Mutating a nanobody against a four helix bundle protein

The target was a four helix bundle protein from the Microgenomates group: MLNFEKLTVWQKSIEYAETLVKIADDLPSKYQFSFSDQLRRAALSVPSNIAEGAGRRGIRDRGNFYSIAKGSVYESVNIIKLLEKLQLINKEKYDLGYINSIAEEIVKMLYVLSNKSL

The starting nanobody, numbered sequentially along its chain, was: QVQLQESGGGLVQAGGSLRLSCTVSGRTGRYYGTGWFRQAAGKGREFVAAMYSGGGSTYHTDSVKGRFTISKDSAKNTMYLQMNSLKPEDTAVYYCAHWGLFALKVSTDEVDNWGQGTQVTVSS

Folding the sequences together gives this model.
Amino acid sequence: MLNFEKLTVWQKSIEYAETLVKIADDLPSKYQFSFSDQLRRAALSVPSNIAEGAGRRGIRDRGNFYSIAKGSVYESVNIIKLLEKLQLINKEKYDLGYINSIAEEIVKMLYVLSNKSL
Amino acid sequence: QVQLQESGGGLVQAGGSLRLSCTVSGRTGRYYGTGWFRQAAGKGREFVAAMYSGGGSTYHTDSVKGRFTISKDSAKNTMYLQMNSLKPEDTAVYYCAHWGLFALKVSTDEVDNWGQGTQVTVSS
């Protein structure tokens, strides 16, 4: 088990990304090369940058990757909110309130990790 | 290893009631949703009801809405399915399930852990 796999923020980010990819897969075919593609990329970027940051030795390098991960969470929330406004998400299937709460938790954890200089 | 164990199945006459229980044991990683599926003889598993693992939010398939109620006792780590006004078409093996996907309704391939099943038989 690699060190990043033990991080709570990484574990949450994987479940978060999985759900977003499923939402992307459920969109009508006409959106697969637009909204779906963008959502999948943002979703994958979150755990990817957390894992890469955990592999860096320098505090500044780690913080840079965690900041990119945080930006990707913001991007994914933005896309989800637009899809919700366009009524493209099945709200009976997906819990958007819980998705937002997990995104907030991830951002808070990344802030803490980015600010640990000790 | 997560283990889900169902109980409370049995034979009941149409119009009757049963309460199924599902107890979780072993290492219980995080999960978003928990619920019930059923499988009638010769058919696939079909979704029945689900709830958020923290309680509150529930979803019931149309054929059981108003008759079945999913609930949870967090102190006992036990989920329930109260089945009222039972019909012969409710006869099936009932399975407890849980999953990590942030959705209240999931397909069988989106379930992470299954119980062994408990038989419910409703006679006319």
């Amino acid at each position: 088990m690699l060190n990043f796999e033990k991080l709570t923020v990484w574990q949450k980010s994987i479940e978060y990304a999985e759900t977003l990819v499923k939402i992307a897969d459920d969109l009508p075919s006409k959106y697969q090369f637009s909204f779906s593609d963008q959502l999948r990329r943002a979703a994958l970027s979150v755990p990817s940058n957390i894992a890469e940051g955990a592999g860096r030795r320098g505090i500044r390098d780690r913080g840079n990757f965690y900041s990119i991960a945080k930006g990707s969470v913001y991007e994914s929330v933005n896309i989800i909110k637009l899809l919700e406004k366009l009524q493209l998400i099945n709200k009976e299937k997906y819990d958007l309130g819980y998705i937002n709460s997990i995104a907030e938790e991830i951002v808070k954890m990344l802030y803490v990790l980015s600010n640990k200089s000790l | 290893q997560v283990q889900l164990q169902e109980s409370g199945g049995g034979l009941v006459q149409a119009g009757g009631s049963l309460r199924l229980s599902c107890t979780v044991s072993g290492r219980t990683g995080r999960y978003y949703g928990t619920g019930w599926f059923r499988q009638a003889a010769g058919k696939g598993r079909e979704f029945v009801a689900a709830m958020y693992s923290g309680g509150g939010s529930t979803y019931h398939t149309d054929s059981v809405k108003g008759r079945f109620t999913i609930s949870k006792d967090s102190a006992k780590n036990t989920m329930y399915l109260q089945m009222n006004s039972l019909k012969p078409e409710d006869t099936a093996v009932y399975y407890c399930a849980h999953w990590g996907l942030f959705a209240l309704k999931v397909s069988t391939d989106e379930v992470d852990n299954w119980g062994q099943g408990t038989q419910v038989t409703v006679s006319s």

All structures and outcomes here were predicted by computer, and none was measured in an experiment.

1. The first variant made Y32W and E110Y in the starting design, the initial template. Y32, in CDR1, had hydrogen-bonded to target D95 and packed against D95 and Y98, while E110, in CDR3, had formed salt bridges with target K22 and K93. The predicted consequence for complex formation was a loss. No reliable pose emerged, and either the bulkier ring or the missing negative charge could have been responsible.

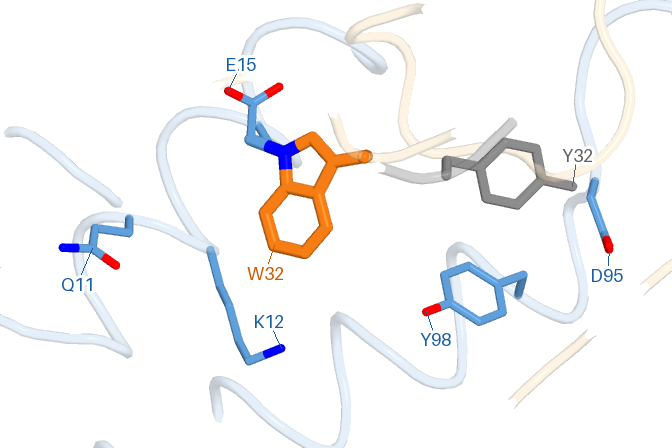
Binder Y32W near target D95 and Y98, with the old side chain gray, the new one orange and target residues blue. The close-ups each come from a single predicted structure, whose polar contacts are dashed; the discussion ignores those that don't recur across predictions.

2. R30L and Y32M both altered CDR1, where R30 had rested against the similarly charged target K12, and Y32 against target D95 and Y98. Predicted binding went down. The nanobody could not be placed with confidence; any relief from charge repulsion may have been outweighed by losing the tyrosine.

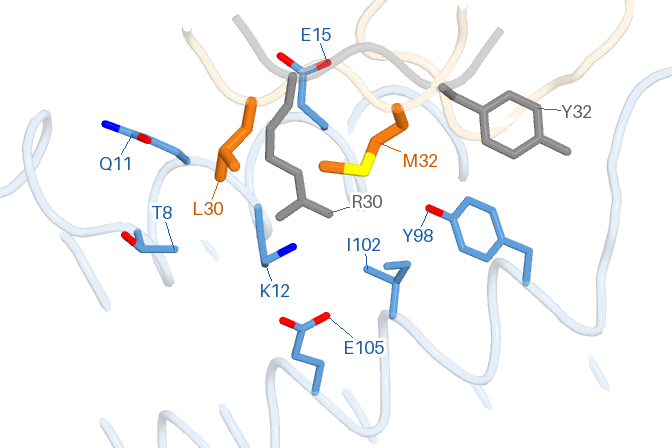
Binder R30L and Y32M, with target residues including K12, E15 and Y98.

3. A103L enlarged a CDR3 alanine that had nestled against target K93 and Y94. The prediction was unfavorable. The leucine's contacts remained uncertain, but a space suited to a methyl group may have been too tight for it.

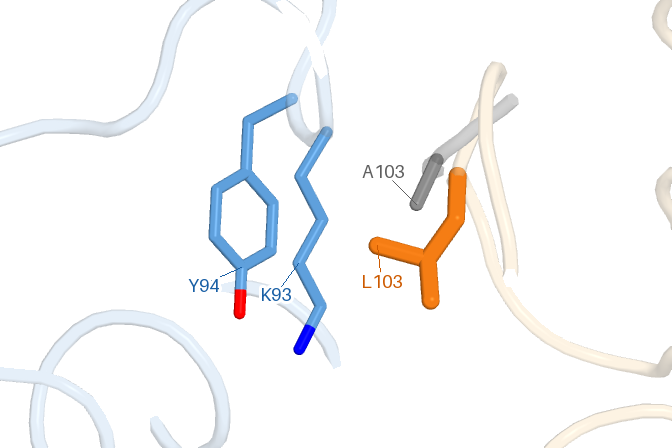
Binder A103L beside target K93 and Y94.

4. Y32W was paired with L101I. Y32 had touched target D95 and Y98, and L101, in CDR3, had lain against target E18, T19 and K22. For modelled complex formation, this meant a loss. Without a dependable structure, the effect of the larger ring could not be separated from that of isoleucine's branching near the backbone.

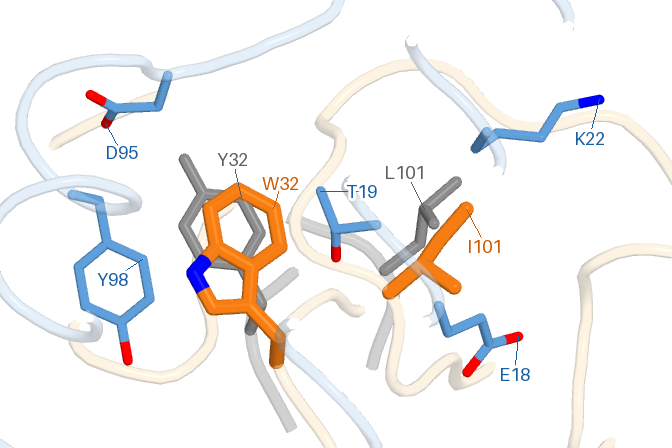
Binder L101I and Y32W, with target E18, T19, K22, D95 and Y98.

5. Y52H and A103S changed a CDR2 tyrosine that had leaned on target Y98 and the alanine beside target K93 and Y94. Binding was predicted to fall. No convincing arrangement was found. Both mutations made packing residues more polar, which may have raised the cost of shielding them from water.

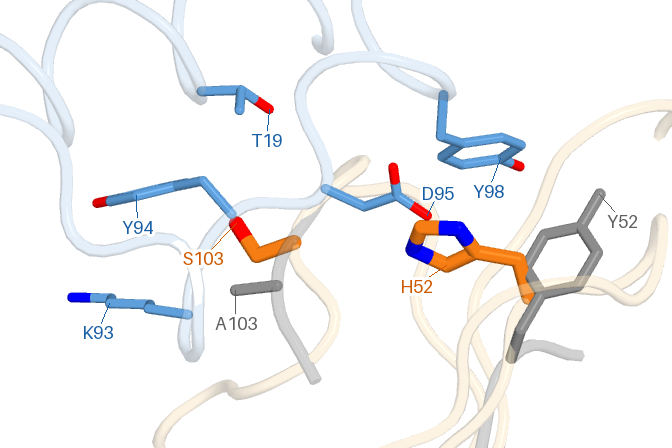
Binder A103S and Y52H, with target residues including K93, Y94 and Y98.

6. G100R put arginine in place of a CDR3 glycine that had made no consistent contact with the target. The computed effect was unfavorable, and the pose was unresolved. Glycine allows backbone shapes that other residues resist, so the loop may have needed its flexibility or its small size.

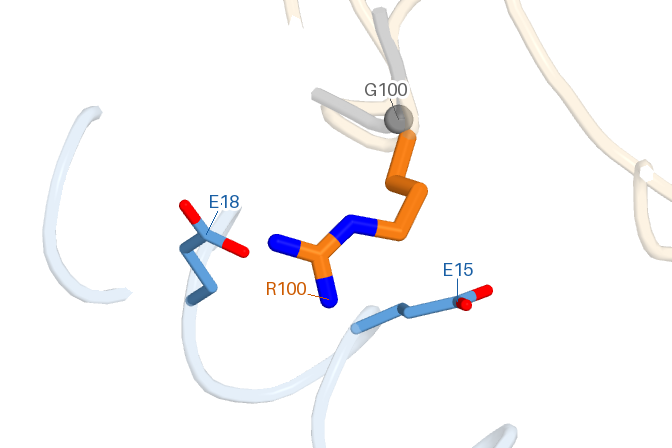
Binder G100R near target E15 and E18.

7. Y52R and E110G replaced the ring next to target Y98 and the carboxylate paired with target K22 and K93. The expected result was a loss in complex formation. New contacts could not be assigned, although glycine could not have kept the salt bridges, and arginine may have fitted Y98 poorly.

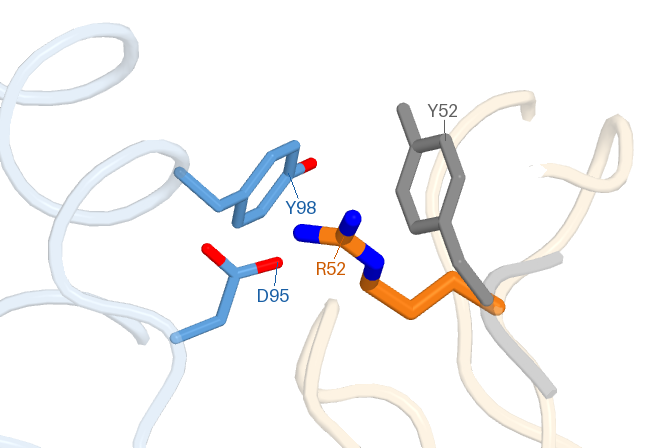
Binder Y52R, laid onto the template's pose, near target D95 and Y98.

8. G54D added an acidic side chain at a CDR2 position with no lasting target contact. Modelled binding dropped. There was no trustworthy pose, and the contacts did not explain the result.

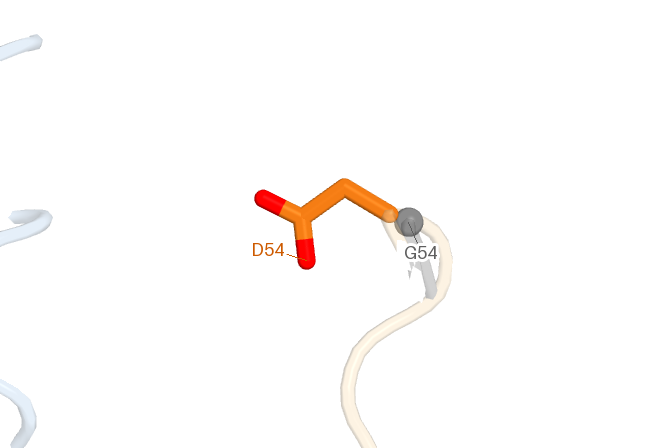
Binder G54D, laid onto the template's pose, with no target residue close enough to draw.

9. Y32H, on its own, replaced the tyrosine that had hydrogen-bonded to target D95 and touched Y98. This was predicted to be unfavorable. The complex was poorly defined, perhaps because the shorter histidine could not reproduce tyrosine's reach.

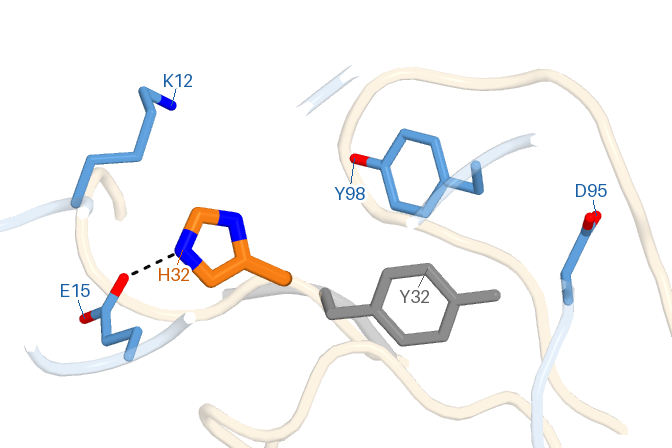
Binder Y32H, with target K12, E15, D95 and Y98.

10. Y32F kept the ring that had met target D95 and Y98 and removed only its hydroxyl. The computed consequence was a loss in complex formation. Even this small change left the pose uncertain, suggesting that the starting arrangement relied on the hydrogen bond to D95.

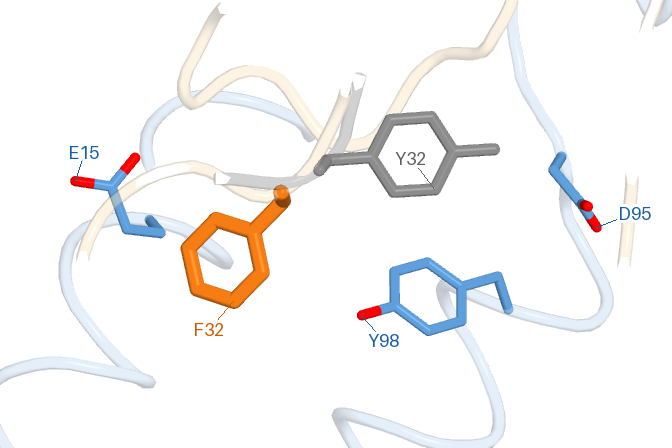
Binder Y32F, with target E15, D95 and Y98.

11. R30G removed the positive side chain that had lain against target K12. Predicted binding declined, and no credible pose was obtained. Removing the repulsion was apparently not enough, possibly because glycine also gave up packing and loosened CDR1.

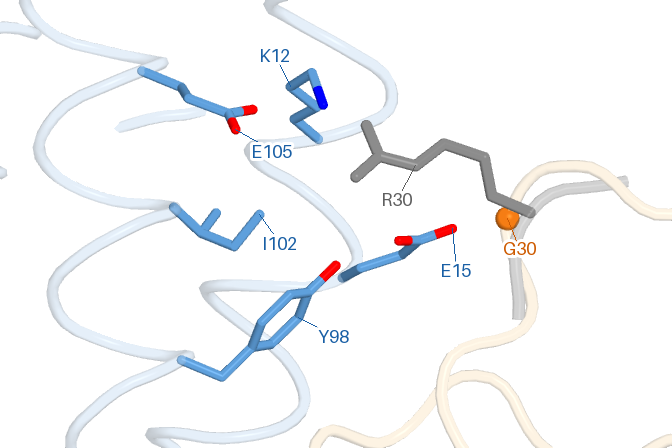
Binder R30G, laid onto the template's pose, with target residues including K12 and E15.

12. R30I and Y52L, made in the still unchanged template, put aliphatic side chains in place of the arginine by target K12 and the tyrosine by target Y98. The prediction was strongly favorable, and this variant became the template. I30 packed against target Q11, K12 and E15, with a backbone hydrogen bond to E15, while L52 kept the contact with Y98. The pose shifted: binder Y31 gained packing with target K12 and E15 and a backbone hydrogen bond to E15, whereas binder Y32 let go of target D95 and Y98. Isoleucine may have removed the repulsion while covering the hydrocarbon parts of these polar helix residues, but neither mutation was tried alone, so neither could take the credit.

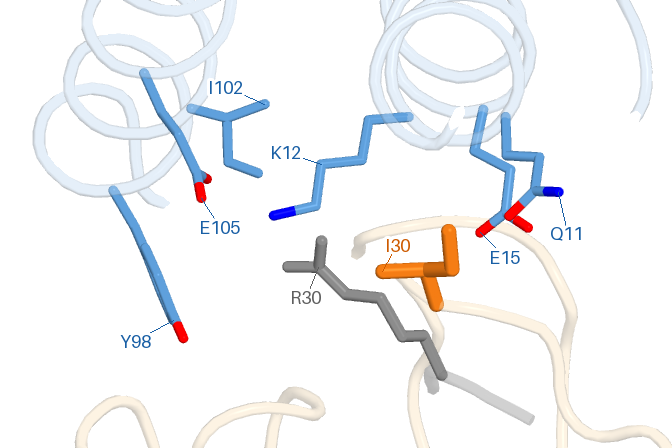
Binder R30I, with target residues including Q11, K12 and E15.

13. F102A trimmed a CDR3 phenylalanine that had packed against target T19, Y98, I99 and I102 and made a backbone hydrogen bond to T19. Predicted binding went up sharply, and the mutation joined the template. A102 kept that hydrogen bond and still touched T19 and Y98. Elsewhere, binder S53 gained a hydrogen bond to target Y98 and binder L101 gained packing with target E18, although binder Y31 stopped packing against target E15. The ring may have been a wedge in the shifted pose, so that removing it let neighboring residues settle against the helices.

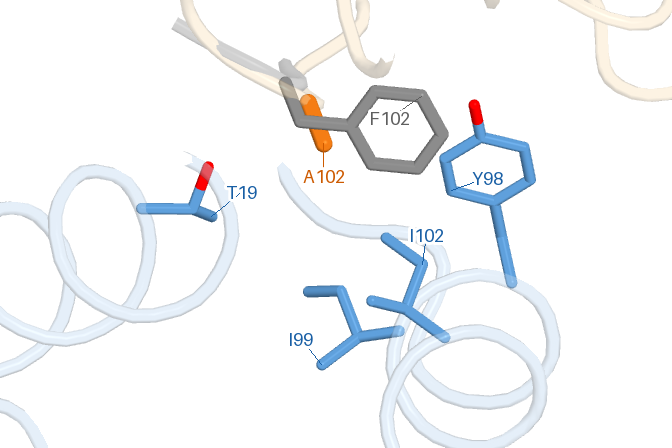
Binder F102A, with target T19, Y98, I99 and I102.

14. Y31E replaced a CDR1 tyrosine that had packed against target K12 and I102, hydrogen-bonded to E105 and made a backbone hydrogen bond to E15. The predicted effect on complex formation was a loss, so the template stayed. E31 kept the E15 bond and I102 contact, formed a salt bridge with target K12, and both touched and hydrogen-bonded to target Y98. However, it also brought a negative charge close to target E105. That repulsion, together with the missing ring, probably outweighed the additions.

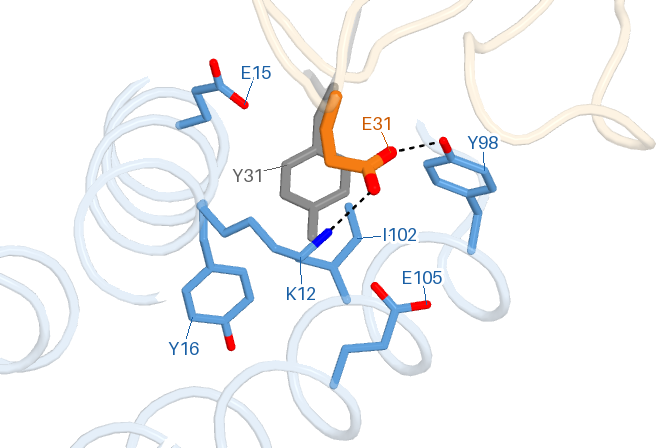
Binder Y31E, with target residues including K12, Y98, I102 and E105.

15. Y31Q and Y59L changed the same tyrosine, by target K12, I102 and E105, and a CDR2 tyrosine that had touched and hydrogen-bonded to target E92. The prediction was strongly unfavorable, and neither mutation was kept. Q31 hydrogen-bonded to the backbone of target K12, retained the E15 bond and packed against E15 and I102, but lost the bond to E105. L59 touched E92 without a hydrogen bond. Binder I30 also lost contact with target Q11, and binder K105 lost its packing and backbone bond with target E92. Weakening separate patches at once may explain the large drop, though each mutation's share was unknown.

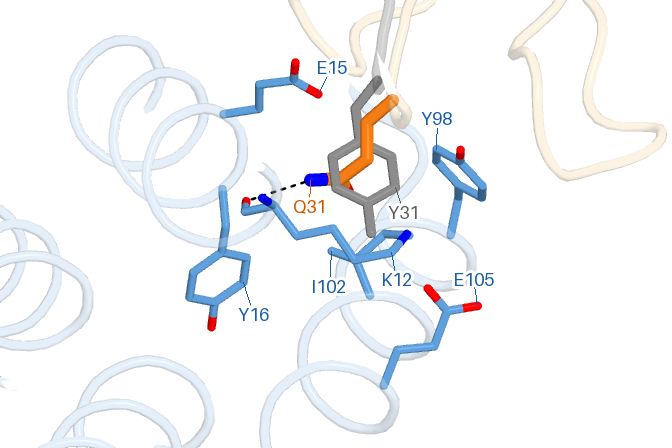
Binder Y31Q, with target residues including K12, E15, I102 and E105.

The best design carried R30I, Y52L and F102A, had a confidently modelled interface and was predicted to bind far better than the start: QVQLQESGGGLVQAGGSLRLSCTVSGRTGIYYGTGWFRQAAGKGREFVAAMLSGGGSTYHTDSVKGRFTISKDSAKNTMYLQMNSLKPEDTAVYYCAHWGLAALKVSTDEVDNWGQGTQVTVSS

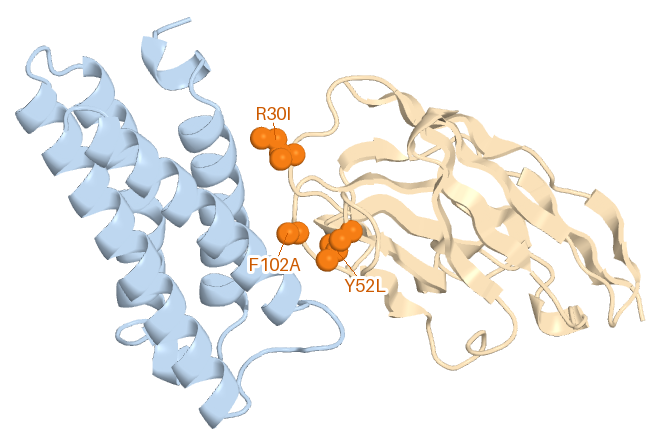
The whole final complex, with the target pale blue, the binder pale orange and the side chains from R30I, Y52L and F102A as orange spheres.

For this target, the predictions favored isoleucine at binder position 30, against target Q11, K12 and E15, in combination with leucine at 52, against target Y98. Tyrosine was preferred at 31, where it could both pack and reach target E105. In CDR3, they favored small alanines at 102, by target T19 and Y98, and at 103, by target K93 and Y94.

The modelled interface also rested on binder L101 packing against target E18 and K22, and on the acidic binder E110 pairing with target K22 and K93. Binder S53, S57 and Y59 hydrogen-bonded to target Y98, D95 and E92, respectively, and the backbone of binder L104 and K105 paired with the target loop at K93 and E92, although none of these positions was tested alone.

The predictions argued against bulk at binder 102 or 103, a negative charge at 31 and, at least in the starting pose, glycine at 30, charged replacements for G54 or G100, and replacing Y32. Overall, they favored side chains that fitted the available space and nearby charges over those that simply touched more of the target.